Target, a Streptomyces DUF6197 family protein: MADIDIPAVLDQAAAHIDRVGWHQGSLYDPTQSDKAVIDCPVCAMGAINVALHGTPLFPNVQGEASTLEIVAVIENFLDLPGEGEDLPGWNDEPGRTQAGVTDALRDTADSLRYVGHEPAAAGDGGAA

Starting design, an 84-residue minibinder: SALELFLEILDKYVKGEITREEIYEKAGAYFSSLEDVSQFIYNLHYGKGFYKKERKKEGGITVSEAIERLMEENEDMKNFFENN

The predicted pose of the binder on its target:
């Protein structure tokens, strides 16, 4: 299997939330009965599913596993395992906001790109 | 009923009698759509914000109510959710 471009998936997930809206409590907002599933507001995990699978849903056990790979990255960026929390729980906390979620997704992507673009530490700071 | 079959599948999964792949297949046999299967899997493994069908009461309990009752009545299930 080719490696997943994790920063790209995270950015795509954030962009999807920007486009359709953010949801708490499930993968997507099921009360939007006049919309196709892809157009309904999504939680953070649902957005990652869209970026990977083209749908907020889990297509099968292998698709779920791919989603979990991405989820683990952002969970670690947010320090969730130390608190006994997971991404869905974090997404659903009272007071969470759409901007907070999309910022977290994008900040995680940026953090990965910074490390991946860090040339040999010696010295360079990258390009400008 | 659909609820009874759902709880039977879930109980077998928690006891290790069926695999995660089998739970996708068996849930698909009992739920009417991939939507319901995915929301079931989501609430089984990830959050406590179980999928709520904000529909009129039609003479049954919601999947959330079923899960809550199952956790109250089945120690293996409660331990599974608390440890996963």
């Amino acid at each position: 299997m080719a490696d997943i471009d994790i920063p790209a998936v995270l950015d795509q997930a954030a962009a999807h939330i920007d486009r359709v809206g953010w949801h708490q409590g499930s993968l997507y907002d099921p009360t939007q009965s006049d919309k196709a599933v892809i157009d309904c507001p999504v939680c953070a995990m649902g957005a990652i599913n869209v970026a990977l699978h083209g749908t907020p849903l889990f297509p099968n056990v292998q698709g779920e596993a791919s989603t979990l790979e991405i989820v683990a990255v952002i969970e670690n960026f947010l320090d969730l395992p130390g608190e006994g929390e997971d991404l869905p729980g974090w997404n659903d906390e009272p007071g969470r906001t759409q901007a907070g979620v999309t910022d977290a997704l994008r900040d995680t992507a940026d953090s990965l790109r910074y490390v991946g673009h860090e040339p040999a530490a010696a010295g360079d700071g990258g390009a400008a | 009923s659909a609820l009874e079959l759902f709880l039977e599948i879930l109980d077998k999964y928690v006891k290790g009698e069926i695999t995660r792949e089998e739970i996708y297949e068996k849930a698909g046999a009992y739920f009417s759509s991939l939507e319901d299967v995915s929301q079931f899997i989501y609430n089984l493994h990830y959050g406590k914000g179980f999928y709520k069908k904000e529909r009129k009461k039609e003479g049954g309990i919601t999947v959330s109510e079923a899960i809550e009752r199952l956790m109250e009545e089945n120690e293996d299930m409660k331990n599974f959710f608390e440890n996963n």

The site on the target combines loops and helices. The loops include His23 to Tyr28, Leu57 to Asn60 and the acidic pair Glu85 and Asp86, while the helices contribute Met45, Val61, Glu64, Leu68, Pro88 and Asp92, among others. All structures here are modeled, so every effect on binding is a prediction rather than a measurement. Substitutions always refer to the binder, and each candidate is compared with the working design, the best one up to that point.

## Candidate 1: positions 21 and 49

The substitutions are p.Glu21Asp in helix 2 and p.Gly49Arg in helix 3. The starting design has no reliable placement on the target, so neither old residue has assignable contacts. In silico, the candidate outperforms it by a wide margin.

Arg49 lies against target Glu85 and Asp86 and forms a salt bridge with the latter, while Asp21 only grazes target Val61. Charge pairing is a plausible contributor, though this comparison cannot separate the substitutions. Both carry forward.

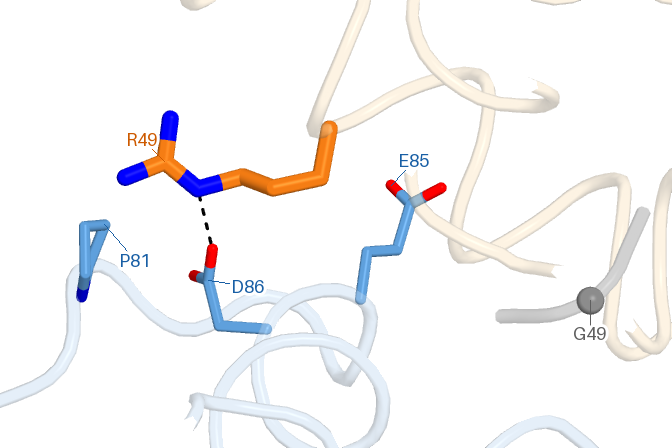
The p.Gly49Arg site with the old binder laid onto the new pose, showing the old residue in gray, the new in orange, and target Pro81, Glu85 and Asp86 in blue. The close-ups each come from a single predicted structure, whose polar contacts are dashed; some don't hold up in repeat predictions, and the text doesn't count them.

## Candidate 2: positions 49 and 77

Here p.Arg49Lys replaces the arginine beside target Glu85 and Asp86, and p.Met77Asn replaces a helix 5 residue that just brushes target Gly25. The pair is expected to hurt and is dropped.

Lys49 still touches target Asp86 but makes its salt bridge with target Glu75, and Asn77 has no lasting contact. Binder Lys48 also loses its salt bridge to target Glu85. The rearranged charge pairs may be less favorable, but either substitution could be responsible.

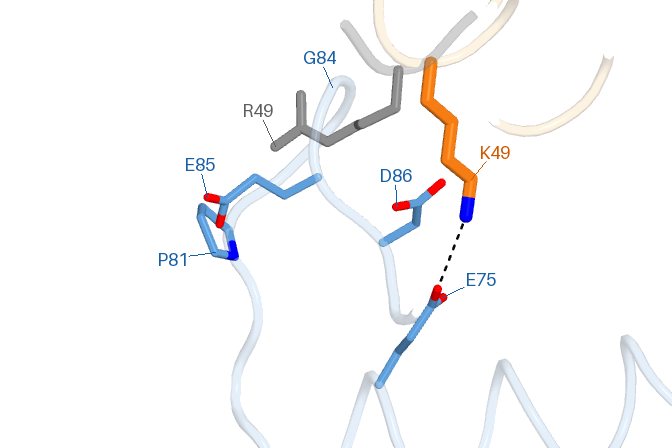
The p.Arg49Lys substitution beside target Glu75, Glu85 and Asp86.

## Candidate 3: position 49

With p.Arg49Gly, the side chain that pairs with target Asp86 is removed while binder Asp21 stays. The candidate is predicted to bind far more weakly.

It has no dependable pose, so Asp21 alone does not reproduce the first gain. Arginine stays, and at this stage it probably helps through charge pairing, its greater helix propensity, or both.

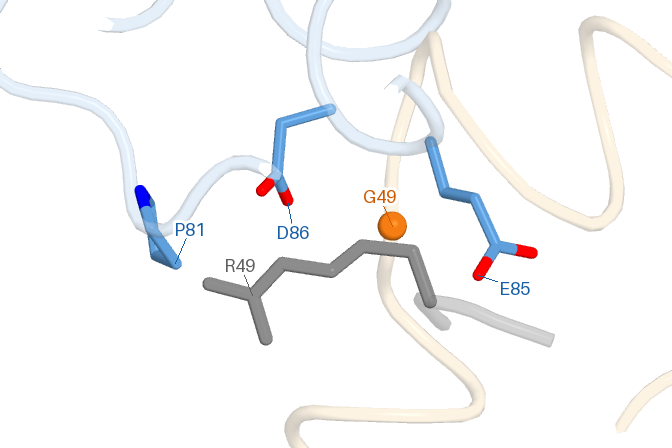
The p.Arg49Gly variant laid onto the earlier pose, near target Pro81, Glu85 and Asp86.

## Candidate 4: position 38

In helix 3, p.Ser38Met replaces a serine that rests on target Leu57 and hydrogen-bonds to the backbone of target Phe58. A much weaker binder is expected, and serine is retained.

The variant cannot be placed with confidence. Methionine is longer and has no hydroxyl, so it likely both forfeits the bond and crowds a close approach to the loop.

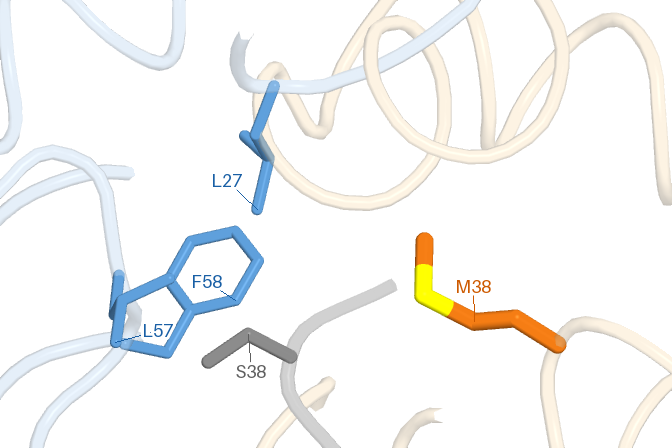
The p.Ser38Met variant laid onto the earlier pose, with target Leu27, Leu57 and Phe58.

## Candidate 5: position 76

The substitution p.Asp76Lys reverses a charge in helix 5, where aspartate hydrogen-bonds to target His23 and Ser26 and touches target Gly25. This candidate underperforms in silico and is set aside.

Lys76 keeps only the Gly25 contact. Elsewhere, binder Tyr13 and Tyr42 gain hydrogen bonds to target Glu85 and Asp92, respectively, but Tyr42 leaves target Met45 and binder Arg49 leaves Glu85. A long, positive side chain may fit this loop poorly and shift the wider interface.

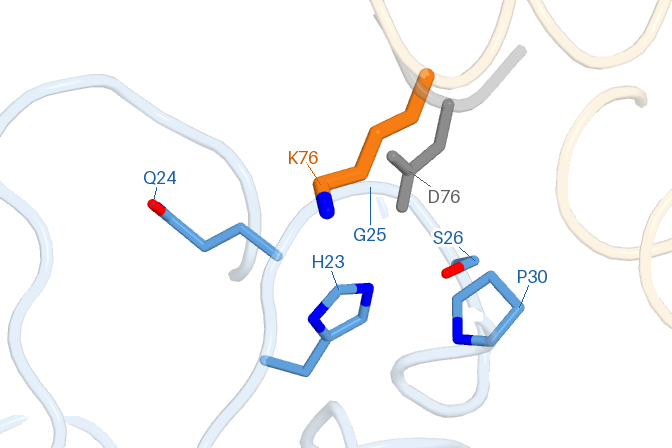
The p.Asp76Lys substitution facing target His23, Gly25 and Ser26.

## Candidate 6: positions 20 and 76

This candidate combines p.Arg20Phe in helix 2 with p.Asp76Glu. Arg20 forms a salt bridge with target Glu64, and Asp76 bonds to target His23 and Ser26. Together the changes are expected to hurt greatly, and neither is kept.

No trustworthy pose emerges. Phenylalanine cannot form the salt bridge, and glutamate's extra length may misplace its carboxylate, but their shares of the loss are unknown.

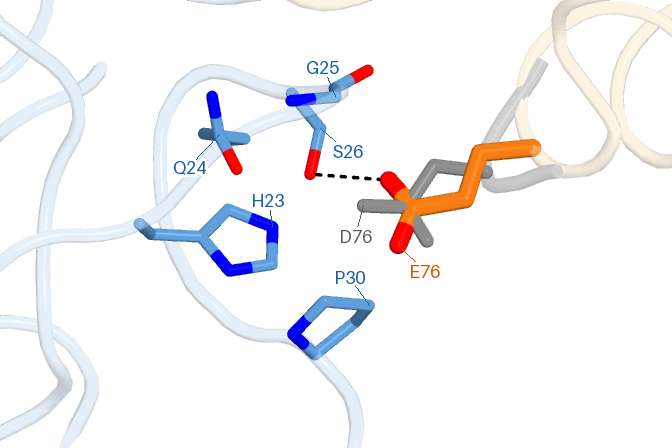
A view of p.Asp76Glu with target His23, Gly25, Ser26 and Pro30.

## Candidate 7: position 43

The substitution p.Asn43Tyr enlarges a helix 3 residue that has no consistent contact with the target. The result is predicted to bind far more tightly and becomes the working design.

Tyr43 lies against target Ser26 and hydrogen-bonds to the backbone of target Gly25. Binder Gln39 shifts its packing from target Ser26 to Tyr28, and binder Tyr46 gains a hydrogen bond to target Asp92. The ring probably spans a gap that asparagine leaves open.

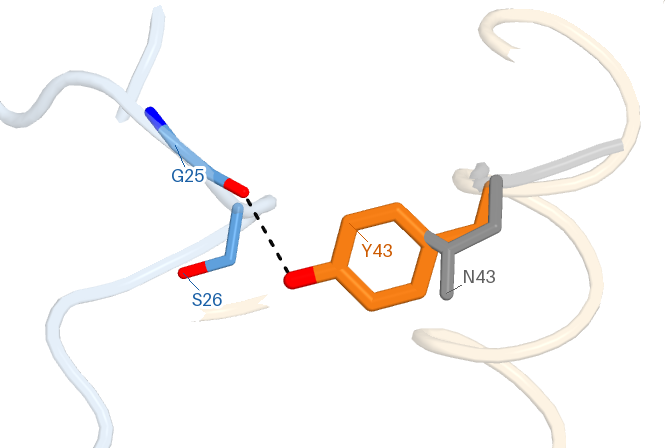
The p.Asn43Tyr substitution next to target Gly25 and Ser26.

## Candidate 8: position 43

With p.Tyr43Phe, the ring loses the hydroxyl available for bonding to target Gly25. Predicted binding is about the same, and tyrosine stays.

Phe43 still rests on target Ser26, while binder Gln39 gains hydrogen bonds to that serine and to the backbone of target Tyr28. This suggests that the ring matters more than its hydroxyl, although the new bonds may compensate.

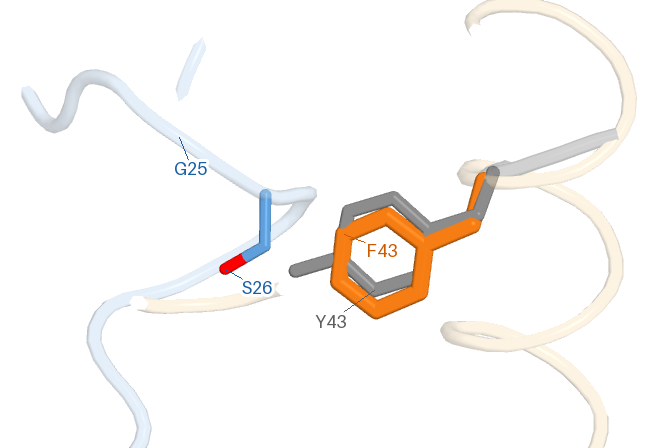
A view of p.Tyr43Phe with target Gly25 and Ser26.

## Candidate 9: positions 24 and 39

The substitutions are p.Tyr24Met and p.Gln39Tyr. In helix 2, Tyr24 covers target Asn60, Val61 and Glu64, hydrogen-bonding to the last. In helix 3, Gln39 bonds to the backbone of target Leu27 and touches target Tyr28. The candidate underperforms severely in silico and is discarded.

Its placement is too uncertain to assign contacts. Losing a ring at one position, adding bulk at the other, or both could explain the result.

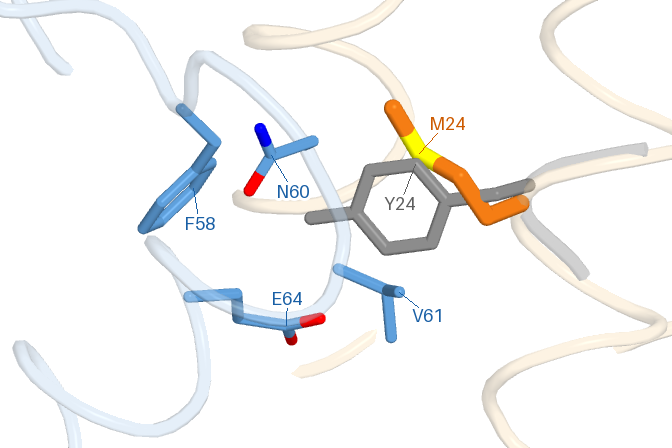
The p.Tyr24Met substitution, with the variant laid onto the earlier pose near target Asn60, Val61 and Glu64.

## Candidate 10: position 46

In helix 3, p.Tyr46Arg replaces a tyrosine that sits against target Pro88, Gly89 and Asp92 and hydrogen-bonds to the aspartate. This candidate is expected to be a stronger binder and takes over as the working design.

Arg46 keeps the Pro88 and Gly89 contacts and forms a salt bridge with Asp92, so charge complementarity is the likely benefit. Binder Lys53 now pairs with target Glu85 in place of binder Lys48, and binder Arg49 loses its salt bridge to target Asp86. Binder Gln39 adds a bond to the backbone of target Tyr28.

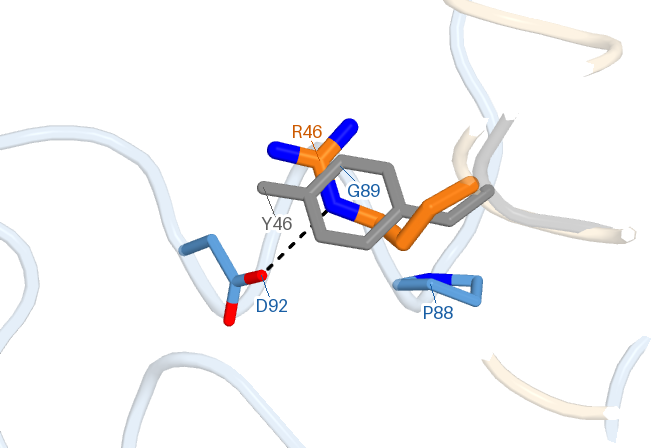
The p.Tyr46Arg substitution beside target Pro88, Gly89 and Asp92.

## Candidate 11: position 45

The substitution p.His45Tyr alters a helix 3 residue that hydrogen-bonds to target Glu64 and touches target Leu68. Performance in silico is essentially level, so histidine remains.

Tyr45 reaches target Met45, Leu68 and Pro88 and bonds to target Glu75. Meanwhile, binder Arg46 switches from target Asp92 to Asp86, and binder Leu34 and Gln39 each give up an interaction. The gains and losses may cancel.

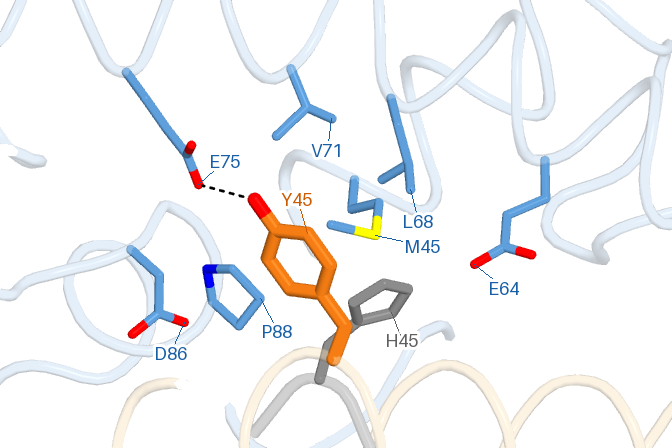
The p.His45Tyr substitution among target Met45, Glu64, Leu68, Glu75 and Pro88.

## Candidate 12: position 49

Here p.Arg49Gly is applied to a design in which Arg49 touches target Glu85 and Asp86 without a salt bridge. It is expected neither to help nor to hurt appreciably, and arginine is kept.

Gly49 scarcely reaches target Asp86, and binder Leu34 loses contact with target Pro59. The contrast with candidate 3 suggests that, with Tyr43 and Arg46 present, the binder no longer depends on position 49.

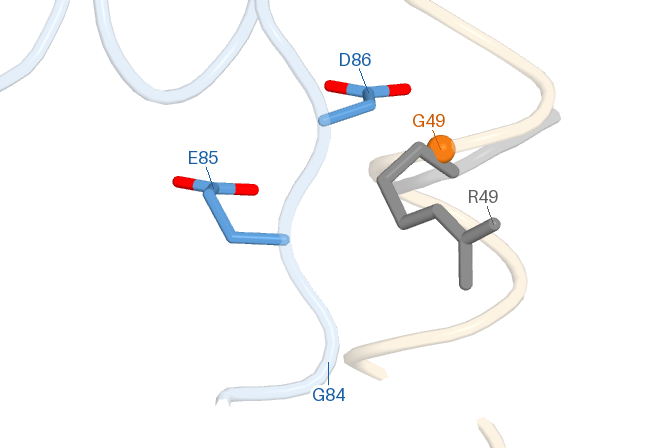
A view of p.Arg49Gly with target Gly84, Glu85 and Asp86.

## Candidate 13: position 76

The substitution p.Asp76Tyr replaces the aspartate that bonds to target His23 and Ser26 and now touches target Pro30 as well as Gly25. Predicted binding hardly changes, and the working design stands.

Tyr76 makes neither hydrogen bond but lies against target His23, Gly25 and Pro30. Ring packing plausibly makes up for the lost polar contacts.

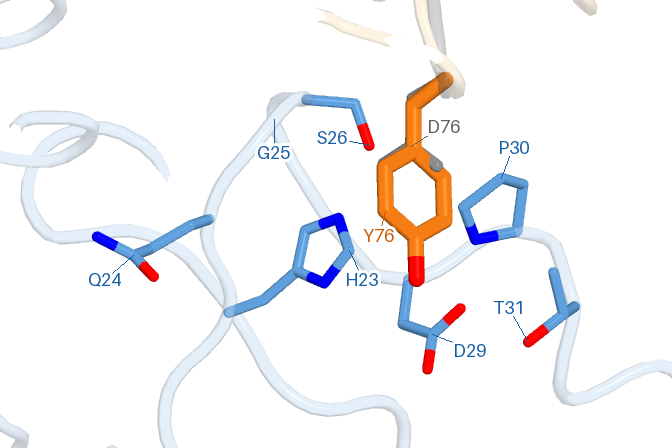
The p.Asp76Tyr substitution near target His23, Gly25, Ser26 and Pro30.

## Candidate 14: position 76

With p.Asp76His, a smaller ring replaces the same partner of target His23 and Ser26. The candidate roughly matches the working design in silico and is not adopted.

His76 touches target His23, Gly25 and Pro30, while binder Leu34 leaves target Pro59. Both rings cover more of the loop than lysine does, which may explain why they are tolerated, although lysine is tested on an earlier design.

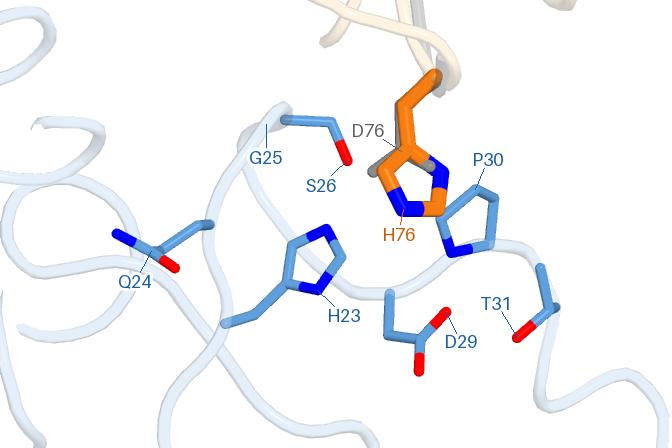
A view of p.Asp76His with target His23, Gly25, Ser26 and Pro30.

## Candidate 15: position 24

The substitution p.Tyr24Val shortens the residue that spans target Asn60, Val61 and Glu64. The candidate is predicted to bind more weakly, so tyrosine stays.

Val24 reaches only target Val61, and the hydrogen bond to Glu64 is gone. Binder Arg20 and Asp21 settle against target Leu68 and Val61, respectively, while binder Leu34 loses target Pro59. The added contacts apparently cannot replace tyrosine's broad face and hydroxyl.

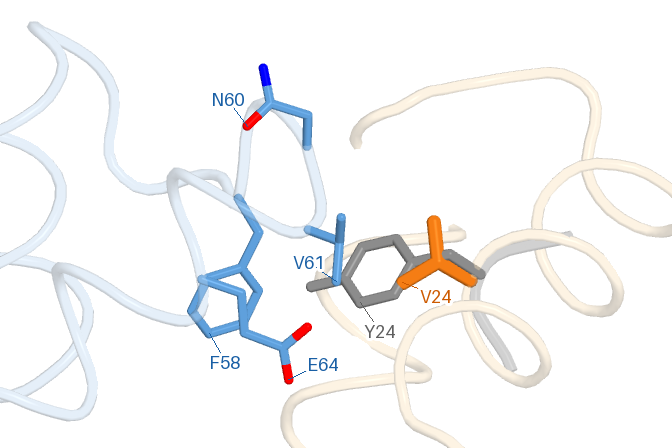
The p.Tyr24Val substitution facing target Phe58, Asn60, Val61 and Glu64.

## Candidate 16: position 41

In helix 3, p.Ile41Phe enlarges a hydrophobic residue that rests on target Phe58. This is expected to be a far weaker binder, and isoleucine is retained.

Phe41 touches target Phe58 and Glu64, while binder Gln39 loses its bond to the backbone of target Tyr28. These contacts do not explain so large a loss, though strain from the bulky ring is possible.

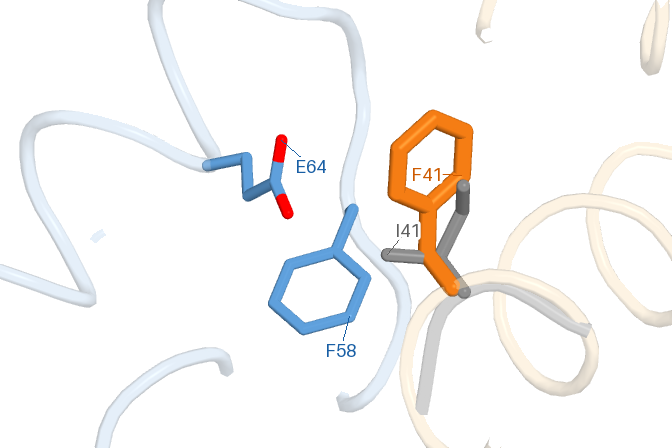
The p.Ile41Phe substitution beside target Phe58 and Glu64.

## Candidate 17: positions 21 and 45

This candidate joins p.Asp21Met with p.His45Arg. Asp21 only skims target Val61, while His45 bonds to target Glu64 and touches target Leu68. Little change in binding is predicted, and neither substitution carries forward.

Met21 rests on target Val61, and Arg45 keeps the Leu68 contact without the hydrogen bond. Binder Tyr43 loses its bond to target Gly25. Better packing may offset the lost bonds, but the individual effects are unresolved.

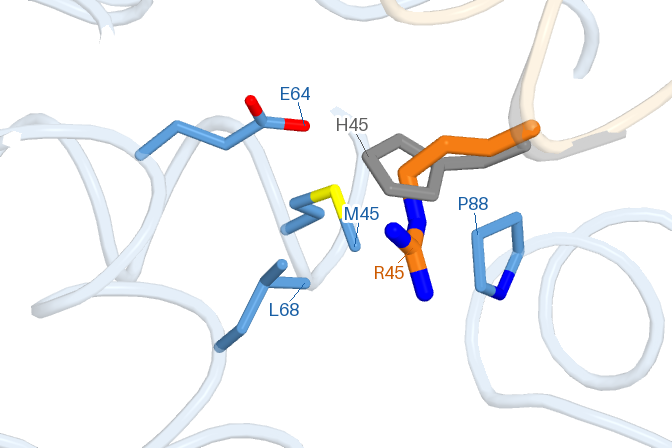
A view of p.His45Arg with target Met45, Glu64, Leu68 and Pro88.

## The resulting design

The best design overall is candidate 10: SALELFLEILDKYVKGEITRDEIYEKAGAYFSSLEDVSQFIYYLHRGKRFYKKERKKEGGITVSEAIERLMEENEDMKNFFENN

It carries p.Glu21Asp, p.Asn43Tyr, p.Tyr46Arg and p.Gly49Arg, has a confidently modeled interface, and far outperforms the starting design in silico.

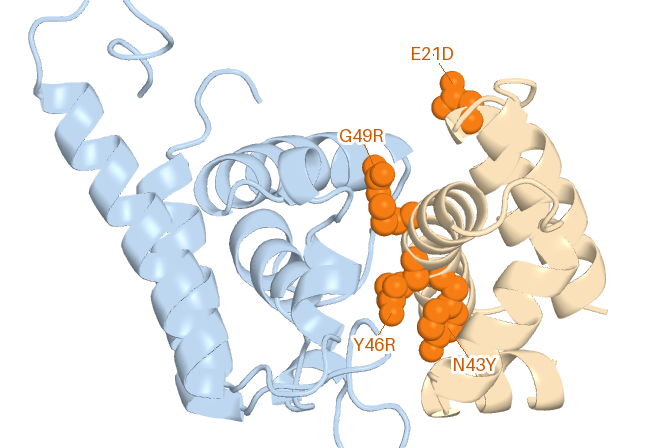
The whole final complex, with the target in pale blue, the binder in pale orange and side chains that differ from the start as orange spheres.

## What the target favors

The predictions favor an interface carried by binder helix 3, with an aromatic ring at 43 against target Ser26 and arginine at 46 near target Asp92. They also favor keeping the small, polar Ser38 and the aliphatic Ile41 beside target Phe58. Binder Gln39 and Tyr42 contact the loop around target Leu27, but neither is varied alone.

On the flanks, the models prefer tyrosine at 24 against target Val61 and Glu64, and accept aspartate, tyrosine or histidine at 76. Position 45 appears tolerant, and arginine at 49 matters greatly before Tyr43 and Arg46 are in place but little afterward.

The predictions argue against extra bulk at 38 or 41, a short side chain at 24 and lysine at 76. Aromatic replacements for binder Arg20 and Gln39 also warrant caution, although the evidence against them comes only from paired substitutions.